The target was an AMP-binding protein from Gammaproteobacteria.

Target sequence: MRFDAEQTLDDIEKRKATVFPGVPTMWIALVNHPRFANTDLSSLKYAASGGAALPVEIARRFEGRTGLRLTGGWGMT

Starting nanobody (VHH), numbered sequentially along the chain: EVQLVESGGGLVQAGGSLRLSCAASGSISNVRVMGWYRQAPGKQRVVVASILRSGKIEYSNSVKGRFTISRDNAKNTVYLQMNSLKPEDTAVYYCWLVTSSGLLYWGQGTQVTVSS

The predicted pose of the binder on its target:
């Protein structure tokens, strides 16, 4: 079962979602998707990752593109 | 840490109603946003509804008008009232929350099955 990053990016943009909660594998797929750079994610106020460690590079690339800090990823302590 | 416990799932006929509850416990001082997502067999998880501490609410288009999310801030509990259920609503429903520090947690899920 694969996560559909393109559909997810389109949905966030279409609904003007303010919150997106995800696991690291979802965030990796979203940030690495070719459509990431061309999708309007400016509606987001909270982007959160949980369940496992989030790669720092993914968080930095998300913030670099969106201006929004992608929080979480450290719930295993 | 934070624990989330969902309840209220089950089997219901199309057109029926169910009310899901999710109580958060553990080391939390402030819950910024709570919500629900669902995952149907063979499909990806999708966010169903979210409710901010301020009371602001968002729904997916597929449930808008049929589902109602609410929260009890004193109990750190979120509810999902599901009316006019359709077989397409069949899924495992997971509650989730984001703390004031930005940490995301979710529960084990509760099965909702809507028969035709």
């Amino acid at each position: 079962m694969r996560f559909d990053a393109e559909q997810t990016l389109d949905d966030i943009e279409k609904r003007k979602a303010t919150v997106f909660p995800g696991v690291p594998t979802m965030w990796i797929a979203l940030v690495n998707h070719p459509r990431f750079a061309n999708t309007d994610l400016s509606s987001l106020k909270y982007a959160a990752s949980g369940g496992a460690a989030l790669p720092v590079e993914i968080a930095r690339r998300f913030e670099g593109r969106t201006g929004l800090r992608l929080t979480g990823g450290w719930g295993m302590t | 840490e934070v624990q989330l416990v969902e309840s209220g799932g089950g089997l219901v006929q199309a057109g029926g109603s169910l009310r899901l509850s999710c109580a958060a416990s553990g080391s939390i001082s402030n819950v910024r946003v709570m919500g629900w997502y669902r995952q149907a067999p063979g499909k990806q998880r999708v966010v169903v509804a979210s409710i901010l501490r301020s009371g602001k609410i968002e729904y997916s288009n597929s449930v808008k008008g049929r589902f109602t999310i609410s929260r009890d801030n004193a109990k750190n509990t979120v509810y999902l009232q599901m009316n006019s259920l359709k077989p397409e609503d069949t899924a495992v429903y997971y509650c989730w929350l984001v703390t004031s520090s930005g940490l995301l947690y979710w529960g084990q899920g509760t099965q909702v099955t809507v028969s035709s």

All structures and effects on binding were computed, and none was measured in an experiment.

## Mutant 1: L104Q

L104Q, in CDR3, was predicted to diminish binding and was not kept. The binder's Leu104 had rested against target residues Pro21, Gly22, Ala48, Ser49 and Gly50, a largely nonpolar patch that probably suited leucine better than a polar amide. The mutant could not be placed reliably on the target.

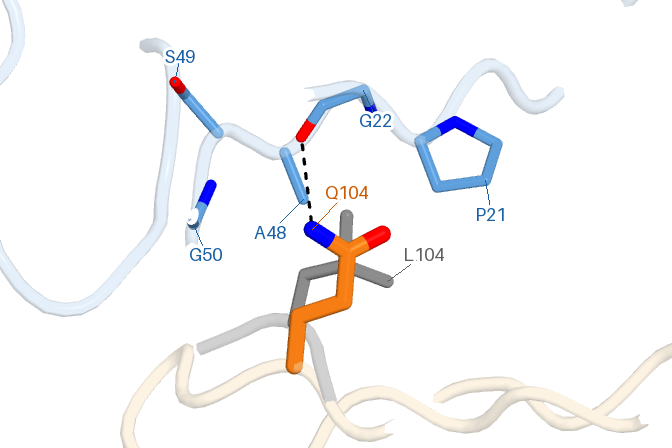
L104Q beside target Pro21, Gly22, Ala48, Ser49 and Gly50, with the old side chain in gray, the new one in orange and target residues in blue. Here and below, any dashes link polar atoms that lie close in one sampled model; the description keeps to bonds found in a majority of the models.

## Mutant 2: V33W+W96I

Combining V33W in CDR1 with W96I in CDR3 also diminished predicted binding, so the starting sequence remained the working design. Both original residues had touched target Val19, with Trp96 also covering target Pro21. No dependable complex emerged, perhaps because of crowding at position 33, lost aromatic surface at position 96, or both.

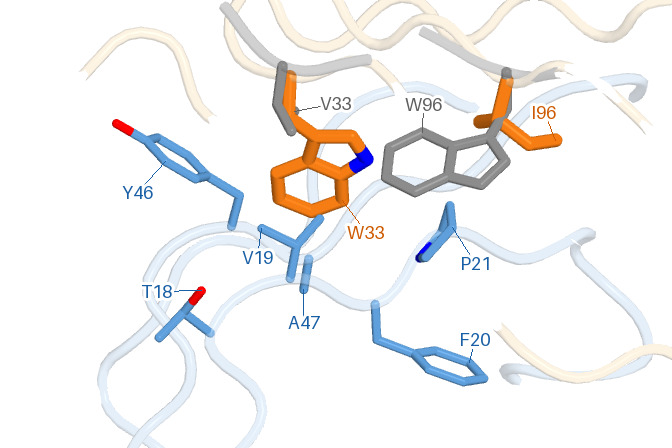
V33W+W96I overlaid on the earlier pose, near target Val19, Pro21 and Tyr46.

## Mutant 3: L103Q+L104S

The CDR3 pair L103Q+L104S was expected to diminish binding and was dropped. The binder's Leu103 had only grazed target Gly72, whereas Leu104 covered the patch around target Pro21 and Ala48. Losing that cover seemed the likelier cause, although the mutations were not separated and the new contacts were uncertain.

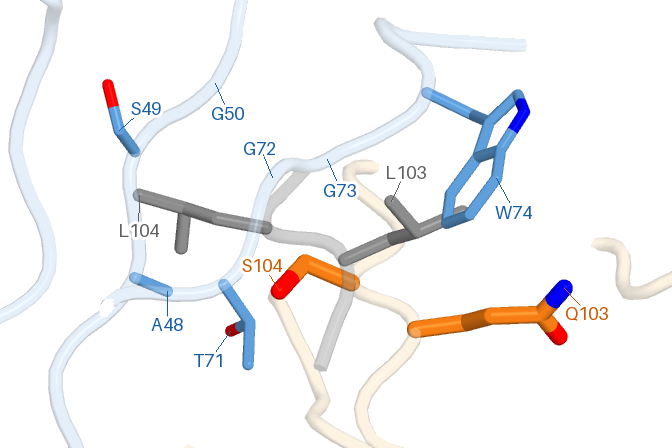
L103Q+L104S with target Ala48 to Gly50 and Thr71 to Trp74.

## Mutant 4: E58D+Y105R

E58D+Y105R was predicted to boost binding and became the working design. In CDR2, Asp58 retained glutamate's packing and hydrogen bonds with target Thr18, including the bond to its backbone, and the binder's Lys56 now leaned on that threonine too. Neither residue at CDR3 position 105 contacted the target steadily. The shorter acid may have let CDR2 settle closer, but a contribution from Arg105 could not be excluded.

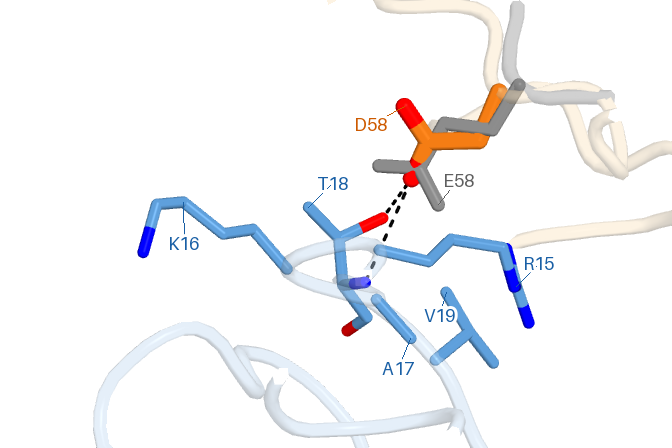
E58D alongside target Arg15 to Val19.

## Mutant 5: R32N

Predicted binding was essentially unchanged by R32N in CDR1, and the mutation was not adopted. Asparagine lay against target Tyr46 as arginine had, suggesting that this contact needed neither a long side chain nor a positive charge.

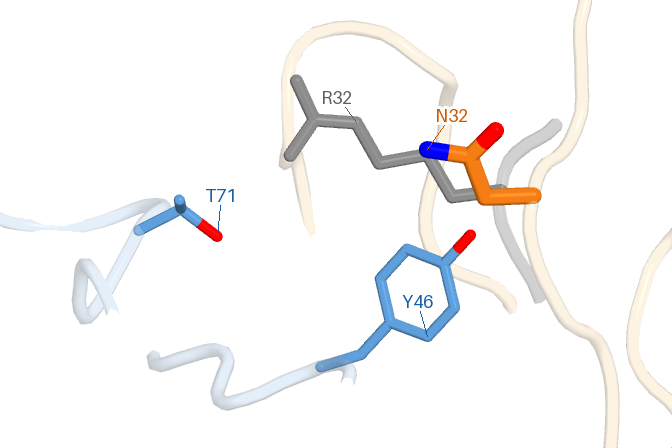
R32N with target Tyr46 and Thr71.

## Mutant 6: R32Y+L52M

R32Y+L52M was predicted to diminish binding sharply and was discarded. The binder's Arg32 and its CDR2 residue Leu52 had both met target Tyr46, and Leu52 also reached target Val19. The mutant's position was unresolved. A bulky ring or a longer, more flexible methionine may have disturbed their shared packing.

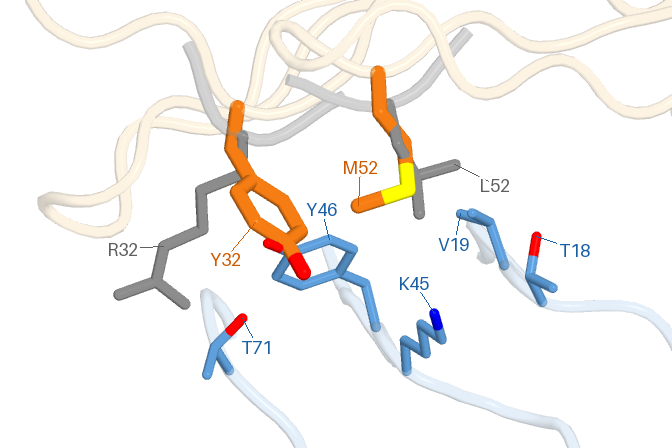
R32Y+L52M superimposed on the earlier pose, near target Val19, Lys45 and Tyr46.

## Mutant 7: V33I+L104I

With V33I+L104I, modelled binding was greatly diminished, and the working design stood. The binder's Val33 had contacted target Val19 and Tyr46, while Leu104 occupied its patch around target Pro21. No trustworthy arrangement was found for the mutant. Since both mutations preserved hydrophobicity, the likely problem was shape, through extra bulk at 33 or branching nearer the backbone at 104.

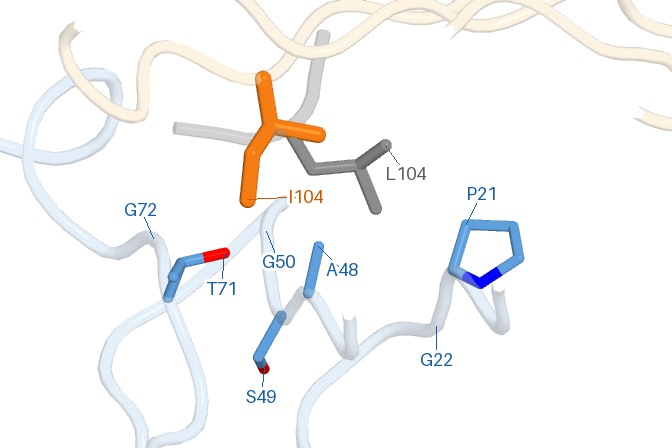
L104I with target Pro21, Gly22 and Ala48 to Gly50.

## Mutant 8: V98I

V98I, in CDR3, boosted predicted binding and was carried forward. Isoleucine sat against target Ala48, just as valine had. With no new partner, its additional carbon probably filled the space beside the small alanine more completely.

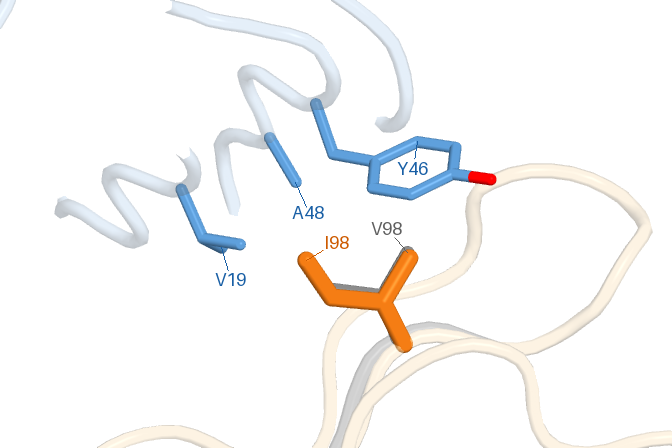
V98I among target Val19, Tyr46 and Ala48.

## Mutant 9: R32K+D58H

R32K+D58H was expected to diminish binding severely and was set aside. The binder's Arg32 had touched target Tyr46 and Asp58 had hydrogen-bonded to target Thr18, but their replacements could not be located with confidence. Lysine resembles arginine, so a poor fit of the histidine ring to those hydrogen bonds was the more plausible explanation.

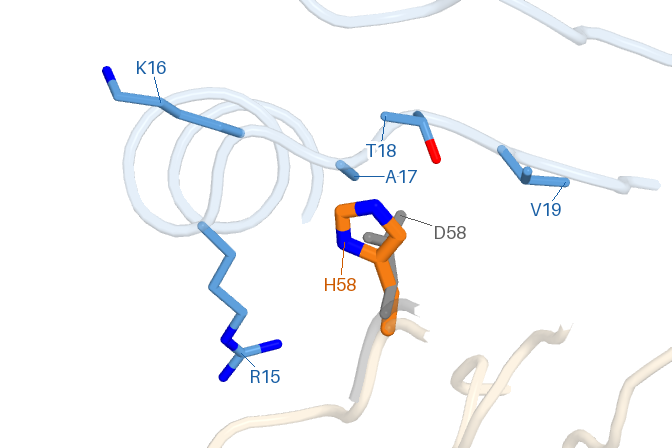
D58H beside target Arg15 to Val19.

## Mutant 10: R32Q+K56T

R32Q+K56T left computed binding about the same and was not retained. The binder's Gln32 preserved the contact with target Tyr46. In CDR2, Thr56 only brushed target Thr18 and Lys45, where lysine had packed against Thr18, while Ser50 gained contact with target Val19. These small losses and gains may have cancelled.

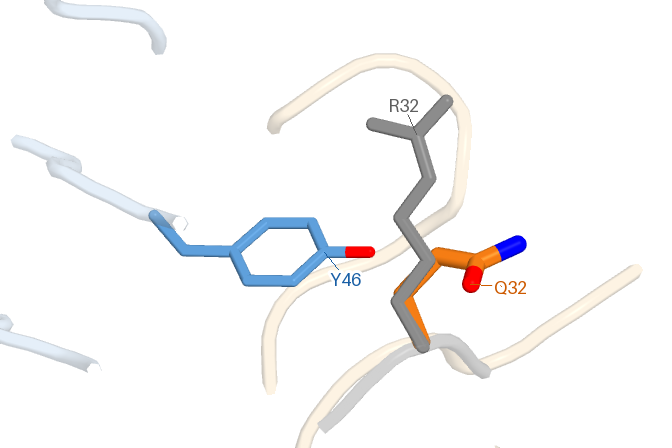
R32Q next to target Tyr46.

## Mutant 11: L103V+L104F

Binding was predicted to be much diminished by L103V+L104F, which was rejected. Binder position 103 had no lasting contact before or after. Phe104 kept leucine's contacts with target Pro21, Ala48 and Ser49 and also reached Gly50. Elsewhere, the binder's Ser50 met target Val19, but Asp58 lost its packing against target Thr18. The larger ring may have shifted the binder, although the contacts did not explain so large a loss.

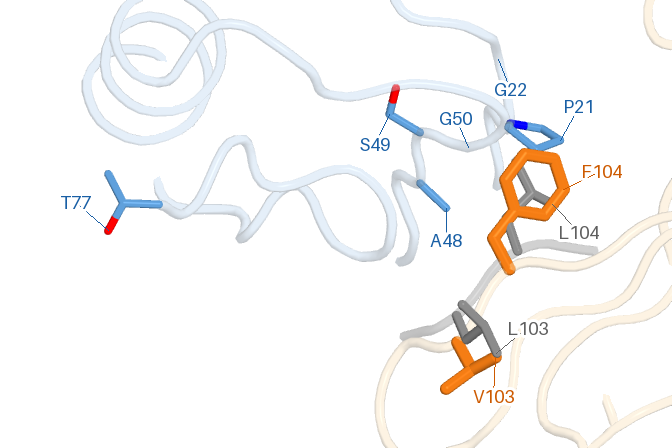
L103V+L104F with target Pro21, Gly22 and Ala48 to Gly50.

## Mutant 12: V33A+K56L

V33A+K56L was predicted to boost binding, and both mutations entered the working design. The binder's Ala33 still touched target Val19 but no longer Tyr46, and Leu56 took over lysine's contact with target Thr18. Nearby in CDR2, Ser50 gained packing against target Val19, and Leu52 against target Thr18 and Lys45. The smaller alanine may have let CDR2 approach, or removing the binder's lysine may have eased repulsion from target Lys45. Charge alone seemed insufficient, since the mutant carrying neutral Thr56 had shown no gain.

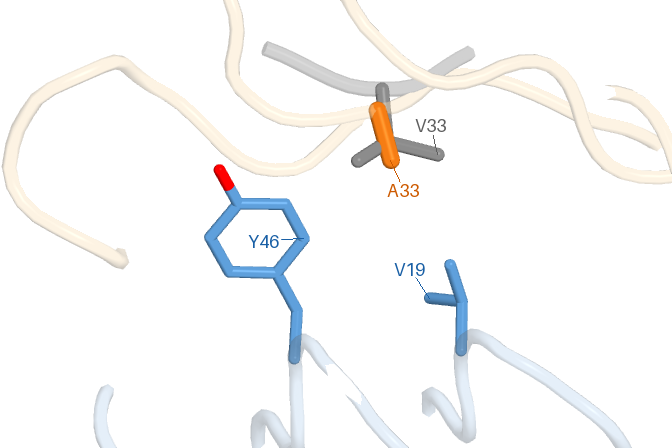
V33A with target Val19 and Tyr46.

## Mutant 13: R32Y+G102S

R32Y+G102S strongly diminished predicted binding and was not kept. The binder's Arg32 had rested on target Tyr46, and the backbone of Gly102 in CDR3 had hydrogen-bonded to target Thr71 and the backbone of Gly72. The mutant had no well-defined placement. Serine may have disfavored a backbone conformation open to glycine, but Tyr32 had also appeared in an earlier large loss.

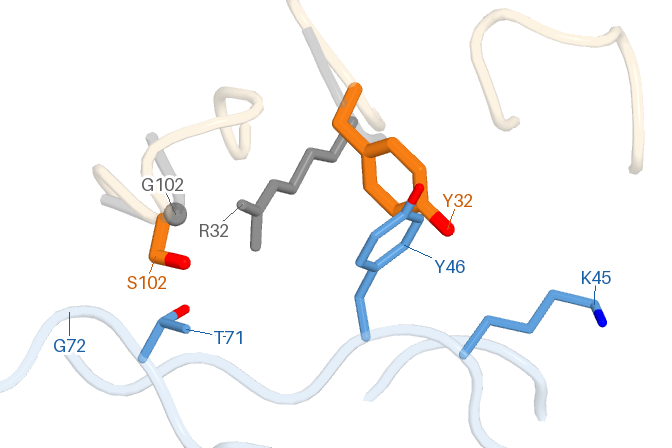
R32Y+G102S laid over the earlier pose, with target Lys45, Tyr46, Thr71 and Gly72.

## Mutant 14: L104D

On its own, L104D was predicted to diminish binding drastically, so leucine stayed. Its packing around target Pro21 and Ala48 gave way to an uncertain binding geometry. Burying a carboxylate there would probably cost its hydration without supplying a positive partner.

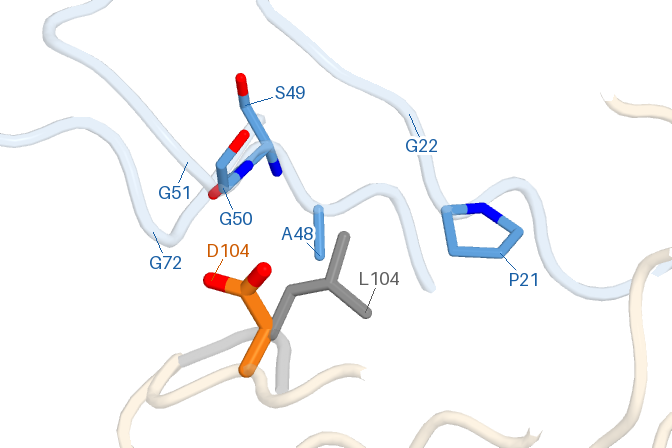
L104D overlaid on the earlier pose, near target Pro21, Gly22 and Ala48 to Gly51.

## Mutant 15: R32I+A33G

The CDR1 pair R32I+A33G markedly diminished modelled binding and was discarded. The original residues had contacted target Tyr46 and Val19, respectively, and no reliable contacts could be assigned afterwards. Glycine may have removed needed packing and loosened the loop, or the branched isoleucine may have fitted poorly.

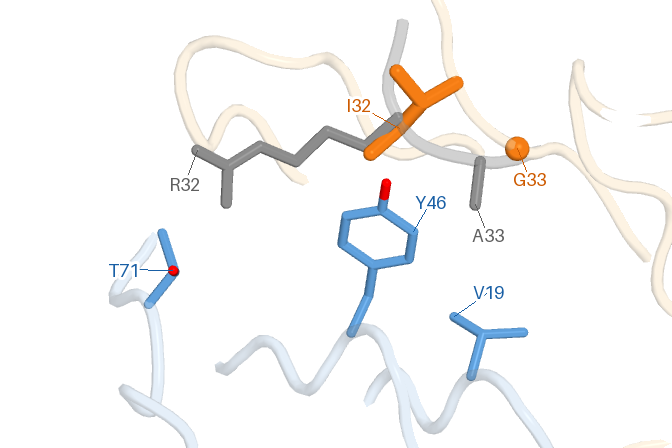
R32I+A33G with target Val19, Tyr46 and Thr71.

## Mutant 16: D58Y+G102S

D58Y+G102S was expected to diminish binding greatly and was not adopted. In the working design, Asp58 by now formed a salt bridge with target Arg15 besides its bonds to target Thr18, while Gly102 bonded to target Thr71 and Gly72. The mutant could not be positioned convincingly. Either polar attachment may have been disrupted, and neither mutation was tested alone.

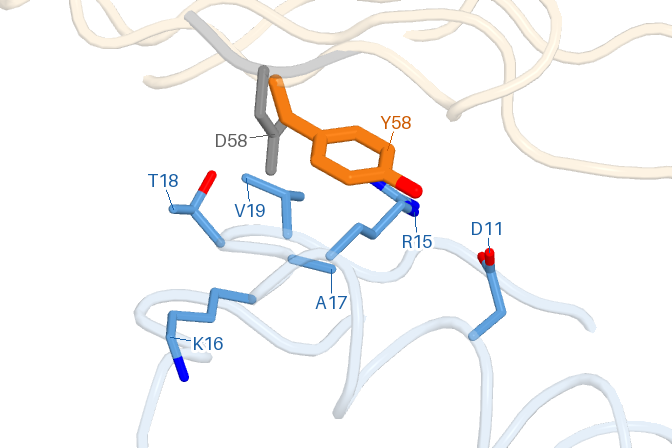
D58Y superimposed on the earlier pose, with target Asp11 and Arg15 to Val19.

## Final design and target preferences

The best design was mutant 12, which carried V33A+K56L+E58D+V98I+Y105R and was predicted to bind far better than the starting nanobody.

Final sequence: EVQLVESGGGLVQAGGSLRLSCAASGSISNVRAMGWYRQAPGKQRVVVASILRSGLIDYSNSVKGRFTISRDNAKNTVYLQMNSLKPEDTAVYYCWLITSSGLLRWGQGTQVTVSS

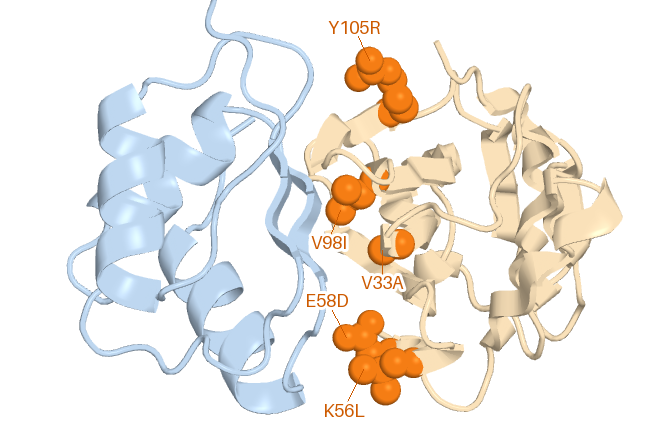
The final complex, with the target in pale blue, the binder in pale orange and side chains differing from the start as orange spheres.

The predictions favored closely fitted nonpolar side chains over the target strands bearing Val19, Pro21, Tyr46 and Ala48. On the binder, these were leucine at 104, isoleucine at 98 and a small residue at 33, alongside the retained Trp96 and Leu52. Around them, the favored polar contacts came from Asp58, facing target Arg15 and Thr18, and the Gly102 backbone, facing target Thr71 and Gly72. Leucine at 56 was favored in combination with Ala33, and position 32 accepted arginine, asparagine or glutamine. The framework added contacts that were never varied, notably Gln44 with target Phe3, Asp4 and Thr8, and Trp106 with target Val23, Gly50 and Gly51.

The clearest choice to avoid was a polar or charged residue at binder position 104. On evidence from paired mutations only, the predictions also disfavored isoleucine or phenylalanine at 104, rings at 58, serine at 102, tyrosine or isoleucine at 32, and glycine or residues larger than valine at 33.